Scientist: The target is an HMA (heavy-metal-associated) domain-containing protein from Candidatus Lambdaproteobacteria, possibly just one domain of it. The site runs from a helix end at Lys25 to Phe27 into a strand at Ala30 to Lys33, beside the Glu46 to Pro49 loop and a helix carrying Gln53 and Lys57.

The target sequence is: MKNATLKVEKMKCGGCTSKVEGIAKEFGLAEAKASFETGLLELGFEGDPDLNQLAQKITQAGYPAQLG

The starting nanobody, numbered sequentially rather than by an antibody scheme, is: QVQLVETGGGLVQAGGSLRLSCAASGNDEPFHTMGWYRQAPGKQRELVAAISSLGYTNYADSVQGRFTISRDNAKNAVYLQMNSLTPEDTAVYFCNARTYKSAGASKPEYYWGQGTQVTVSS

Here is the predicted structure of the unmutated complex.
């Protein structure tokens, strides 16, 4: 299991974190946990998914995201 | 009860092709991800290819360009087209599906098939 973290802005509640986590899961990541307290999205996966593309999709959903 | 049934394994000469199929039953919604893992004797099970419900694919480096994964969400099925096979592709291939029990679950539920043998002779 490989791990990575994205920095994600503008998450203000559990609804925001659930939406961000859902995007990662639909993108095909195995594990996704977001915290609006830290502004971090922690990811678990195998293989080499395109994490830059995931960050772009999260950003397009209204949550500016970048590899951190 | 989720059940995954693989078909399409067998013996093939090097350079040949095989197509694996896996049908899933027992889940009301499409799985978040379906895919294929393989395990050769004495090795750990490894990811071969995965495809999300939205069609995003993820391939192991060793099969990139030779294998193609696809899925049919309506049939709850996933397929692996394997071209340009080599003896190093010999393994038991396992169908895999991932889903989440709730919207808040951070870790998936994993389901596995029983495996189908692929043997590539030189």
């Amino acid at each position: 299991m490989k791990n990575a973290t994205l920095k994600v802005e503008k998450m203000k509640c559990g609804g925001c974190t659930s939406k961000v986590e859902g995007i990662a899961k639909e993108f095909g990541l195995a594990e996704a946990k977001a915290s609006f307290e830290t502004g971090l999205l922690e990811l678990g996966f195998e293989g080499d998914p395109d994490l830059n593309q995931l960050a772009q999709k999260i950003t397009q959903a209204g949550y500016p995201a970048q590899l951190g | 009860q989720v059940q995954l049934v693989e078909t399409g394994g067998g013996l093939v000469q090097a350079g040949g092709s095989l197509r694996l199929s896996c049908a899933a039953s027992g889940n009301d919604e499409p799985f978040h991800t379906m895919g294929w893992y393989r395990q050769a004797p004495g090795k750990q099970r490894e990811l071969v290819a995965a495809i999300s419900s939205l069609g995003y694919t993820n391939y192991a480096d060793s099969v990139q360009g030779r294998f193609t994964i696809s899925r049919d969400n309506a049939k709850n099925a996933v397929y692996l087209q394997m071209n340009s096979l080599t003896p190093e592709d010999t393994a038991v291939y396992f169908c895999n599906a991932r889903t989440y029990k709730s919207a808040g679950a951070s870790k998936p539920e994993y389901y596995w098939g029983q495996g189908t043998q692929v043997t590539v002779s030189s």

Colleague: None of these binders has been made or assayed, so all structures and outcomes are computed. Each design is compared with the template, the best so far.

Scientist: What do L54F and A103S do? The binder's Leu54, in CDR2, rests against target Glu26, and the backbone of Ala103, in CDR3, hydrogen-bonds to target Lys25.

Colleague: Computed binding goes down, and no reliable pose emerges. The ring may fit poorly against Glu26, but either swap could be responsible.

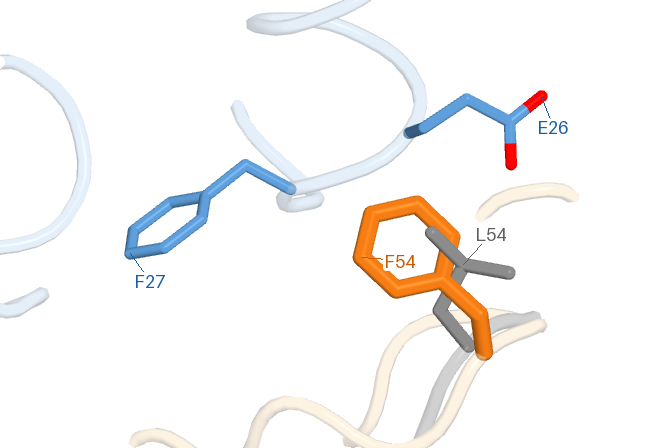
L54F near target Glu26 and Phe27, with the old side chain gray, the new one orange and target residues blue. Only one of the repeated predictions is pictured each time, with dashes for its possible hydrogen bonds; the description keeps to bonds found in a majority of the models.

Scientist: In CDR2, Ser52 hydrogen-bonds to the backbone of target Glu26. What about S52Y?

Colleague: That design is less likely to bind, by the model, and has no dependable placement. Tyrosine is probably too long to put its hydroxyl where serine's sits.

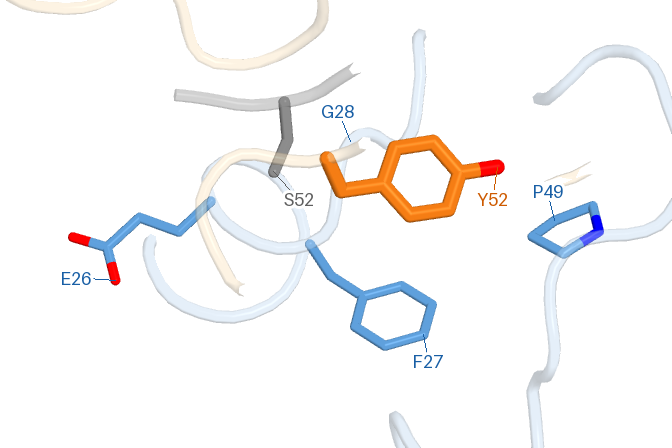
S52Y with target Glu26, Phe27, Gly28 and Pro49.

Scientist: And N58T with S102N? CDR2's Asn58 hydrogen-bonds to the target backbone at Glu46 and Asp48 and lies against Gly47 and Pro49. CDR3's Ser102 has no lasting contact.

Colleague: Computed binding drops, and the pose becomes uncertain. Threonine may be unable to bridge that loop as the amide does, though S102N could contribute.

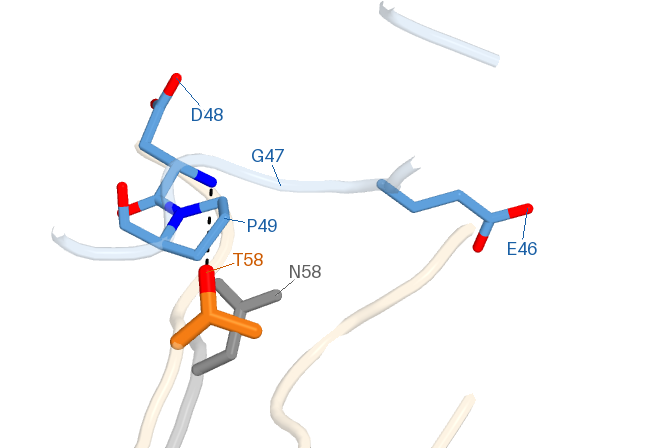
N58T beside target Glu46 to Pro49.

Scientist: Ser53, in CDR2, has no steady partner on the target. How does S53R fare?

Colleague: By the model, it is far more likely to bind. Arg53 forms a salt bridge with target Glu26, so the gain probably comes from a long, positive side chain reaching an acid that serine cannot. This becomes the template.

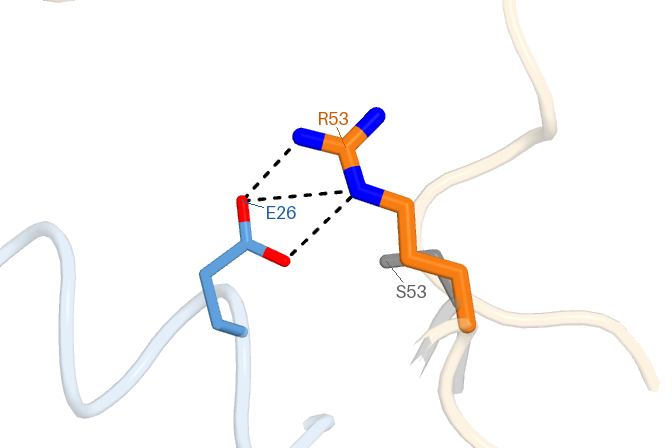
S53R with target Glu26.

Scientist: What about T33V, in CDR1, where Thr33 just brushes target Gly28?

Colleague: Computed binding is essentially unchanged. Valine settles against Gly28, but it is close to threonine in shape and apparently adds little. The template keeps Thr33.

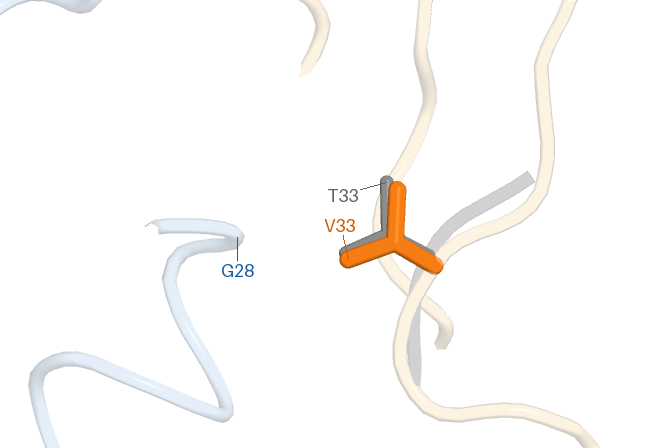
T33V beside target Gly28.

Scientist: Take G104Y and Y110F, both in CDR3. Gly104 has no regular contact, and Tyr110 grazes target Met1 and Ala30.

Colleague: Computed binding goes down. Tyr104 only skims target Ser18, Phe110 holds no contact, and the binder's Arg98 stops packing on Ala30. Losing either glycine's flexibility or tyrosine's hydroxyl might shift the loop.

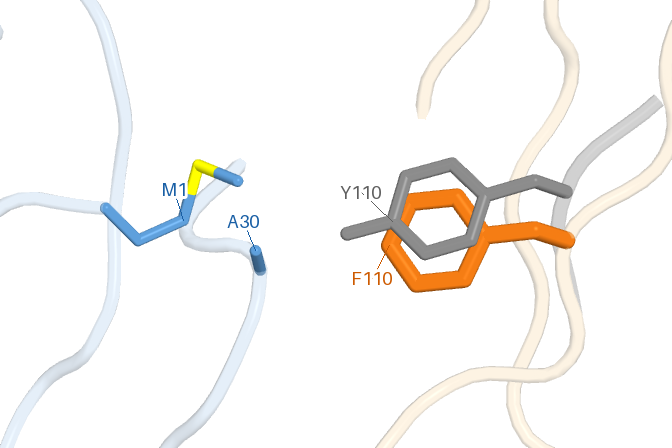
Y110F with target Met1 and Ala30.

Scientist: How about L54Y with Y59H, in CDR2? Leu54 leans on target Glu26, while Tyr59 hardly reaches target Asp48.

Colleague: The pair is much less likely to bind, by the model, with no trustworthy pose. Both designs with a ring at 54 lose ground, hinting that leucine fits better, but each includes another swap.

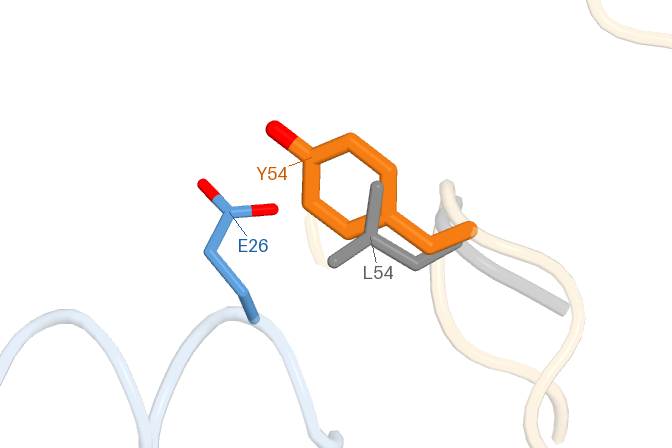
L54Y laid onto the template's pose, beside target Glu26.

Scientist: CDR2's Tyr56 packs against target Phe27, Gln53 and Lys57. What happens with Y56R?

Colleague: Computed binding falls. Arg56 makes a salt bridge with target Glu42, outside the original site, while framework Tyr37 loses target Glu46 and Asn58 loses target Pro49. The binder seems to shift, perhaps because arginine replaces the ring poorly and dislikes sitting near Lys57.

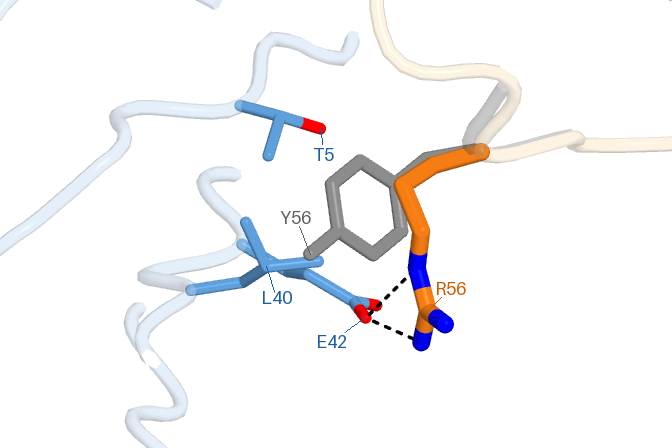
Y56R with target Thr5, Leu40 and Glu42, the old binder laid onto the new pose.

Scientist: Suppose S52K comes with P108I. Ser52 bonds to the target's Glu26 backbone, and CDR3's Pro108 sits against target Ala30.

Colleague: Computed binding drops sharply, and the model finds no convincing pose. Lysine, like tyrosine, may be too large at 52, although the effect of P108I can't be separated out.

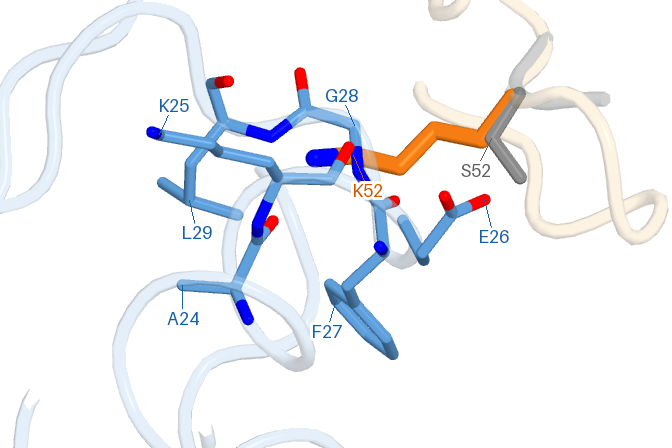
S52K laid onto the template's pose, with target Ala24 to Leu29.

Scientist: And H32W with R53E? CDR1's His32 packs against target Lys25, and Arg53 pairs with target Glu26.

Colleague: The model makes this far less likely to bind and can't place it reliably. Glutamate would presumably turn the attraction to Glu26 into repulsion, and tryptophan may also crowd Lys25.

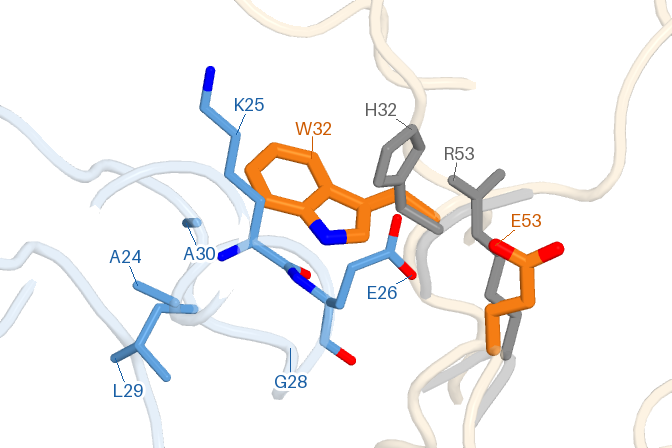
H32W and R53E laid onto the template's pose, with target Lys25, Glu26 and their neighbours.

Scientist: What of Y56E with N58S? Tyr56 covers target Phe27, Gln53 and Lys57, and Asn58 holds the target's Glu46 to Pro49 loop.

Colleague: Computed binding goes down a long way, leaving no clear pose. Glutamate lacks the ring's broad surface and serine lacks asparagine's reach, so both footholds may be lost.

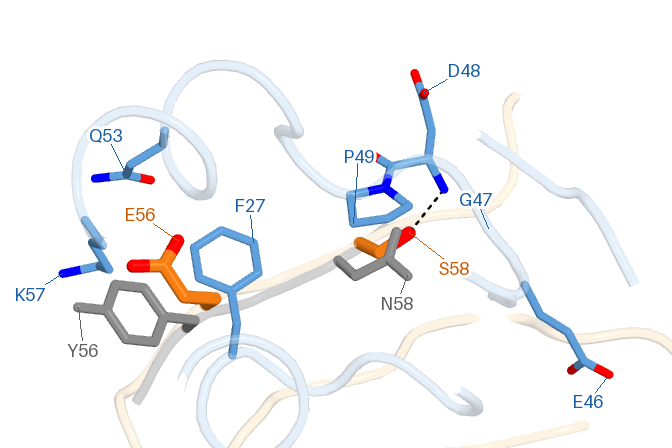
Y56E and N58S with target Phe27, Glu46 to Pro49, Gln53 and Lys57.

Scientist: What does S52G do, given Ser52's hydrogen bond to the target's Glu26 backbone?

Colleague: It leaves the design much less likely to bind, by the model, without a settled pose. Bulk can't explain this one. Taken with tyrosine and lysine, it suggests the position needs both small size and a well-placed hydroxyl.

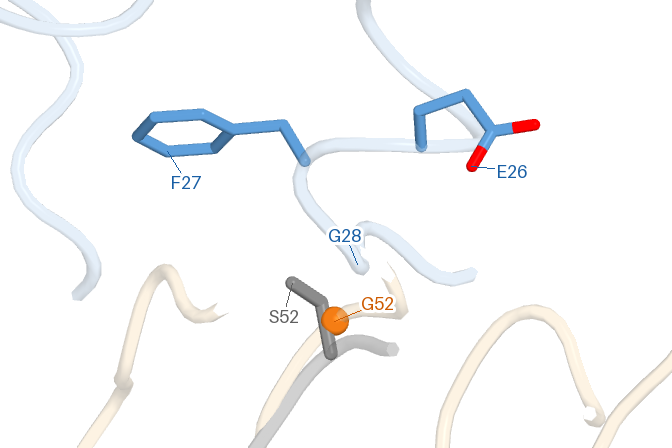
S52G with target Glu26, Phe27 and Gly28.

Scientist: How do H32Q and Y110L fare? His32 lies against target Lys25, and Tyr110 lightly touches target Met1 and Ala30.

Colleague: There is a steep fall in computed binding, and no credible pose. Both swaps remove a flat ring, which may cost packing, but their shares are unknown.

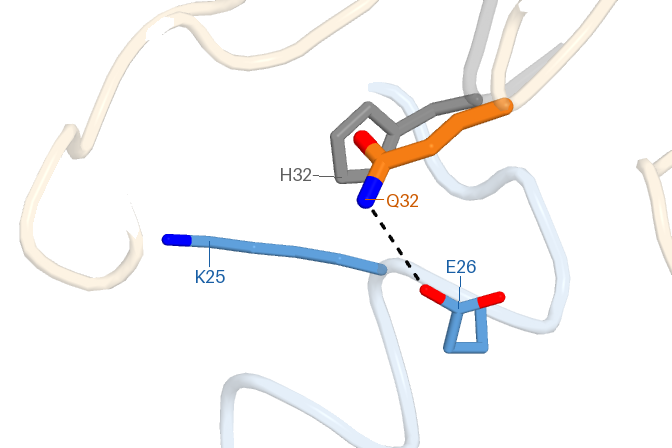
H32Q with target Lys25 and Glu26.

Scientist: Consider K101P and P108A, in CDR3. Lys101 has no stable contact, and Pro108 rests on target Ala30.

Colleague: Computed binding goes up greatly, making this the template. Pro101 has no steady contact either, but Ala108 keeps the packing and adds a backbone-to-backbone hydrogen bond with Ala30. The binder's Thr33 now bonds to the target's Gly28 backbone, and its Tyr100 packs on Ala30 and bonds to the Glu31 backbone, while Arg98 loses its packing on Ala30.

Alanine has the backbone NH that proline lacks, which plausibly helps it pair with the target strand, and Pro101 may stiffen the loop. Neither swap can be credited alone.

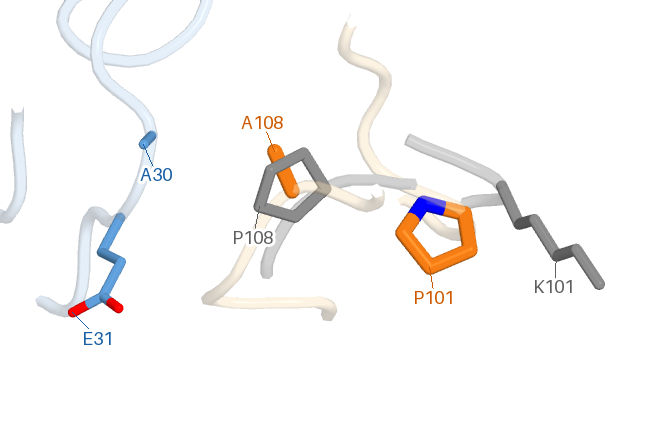
K101P and P108A with target Ala30 and Glu31.

Scientist: What about T33I with K107R? Thr33 has that bond to the target's Gly28 backbone, and CDR3's Lys107 packs against target Glu31.

Colleague: This design is far less likely to bind, by the model. Arg107 keeps the packing and adds a salt bridge with Glu31, and Ile33 lies against Gly28 and Leu29. However, the hydrogen bond from 33 goes, as does Tyr100's packing on Ala30. Thr33's hydroxyl may matter more now than when valine replaced it, or either larger side chain may disturb the fit.

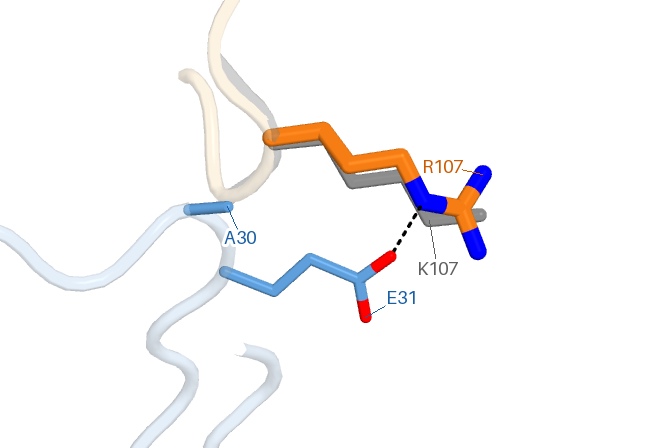
K107R with target Ala30 and Glu31.

Scientist: And R98Y with K107I? CDR3's Arg98 only brushes target Gly28 and Ala30, while Lys107 lies along target Glu31.

Colleague: Computed binding plunges, with no reliable pose. Isoleucine removes a positive charge beside Glu31 and tyrosine could disturb the loop, but the contacts don't settle the cause.

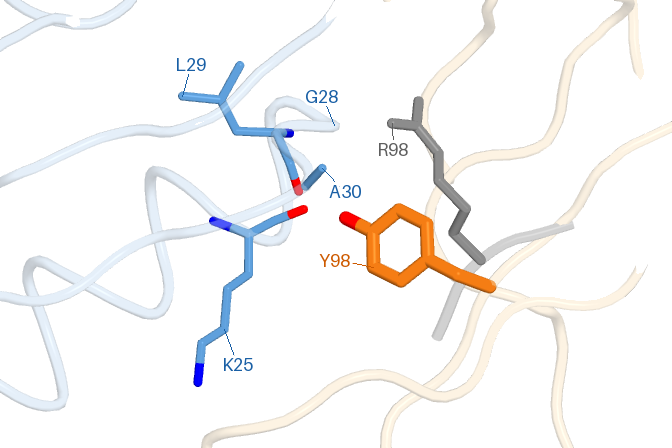
R98Y laid onto the template's pose, with target Lys25, Gly28, Leu29 and Ala30.

Scientist: Which design comes out best overall?

Colleague: The one carrying S53R, K101P and P108A. By the model, it is far more likely to bind than the start, and its interface is predicted with confidence.

Its sequence is: QVQLVETGGGLVQAGGSLRLSCAASGNDEPFHTMGWYRQAPGKQRELVAAISRLGYTNYADSVQGRFTISRDNAKNAVYLQMNSLTPEDTAVYFCNARTYPSAGASKAEYYWGQGTQVTVSS

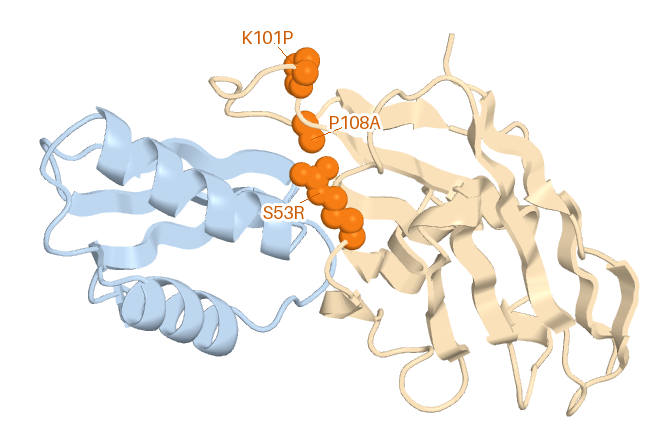
The whole final complex, with the target pale blue, the binder pale orange and the changed side chains as orange spheres.

Scientist: So what does this target want from a binder?

Colleague: In CDR2, the predictions favor a small hydroxyl at 52 for the target's Glu26 backbone, arginine at 53 for that residue's charge, and an aromatic ring at 56 against Phe27, Gln53 and Lys57. They also favor alanine at 108, pairing with the target strand, together with proline at 101.

With less direct evidence, they favor keeping the binder's Leu54, Asn58's amide on the Glu46 loop, His32 against Lys25 and Thr33's hydroxyl at Gly28. Its Tyr100 along the strand and Tyr37 and Leu47 at Glu46 also carry the interface, though no swap probes them.

They argue against bulk or glycine at 52, an acid at 53 and charge in place of Tyr56. A new salt bridge also seems a poor trade when existing packing and hydrogen bonds are lost with it.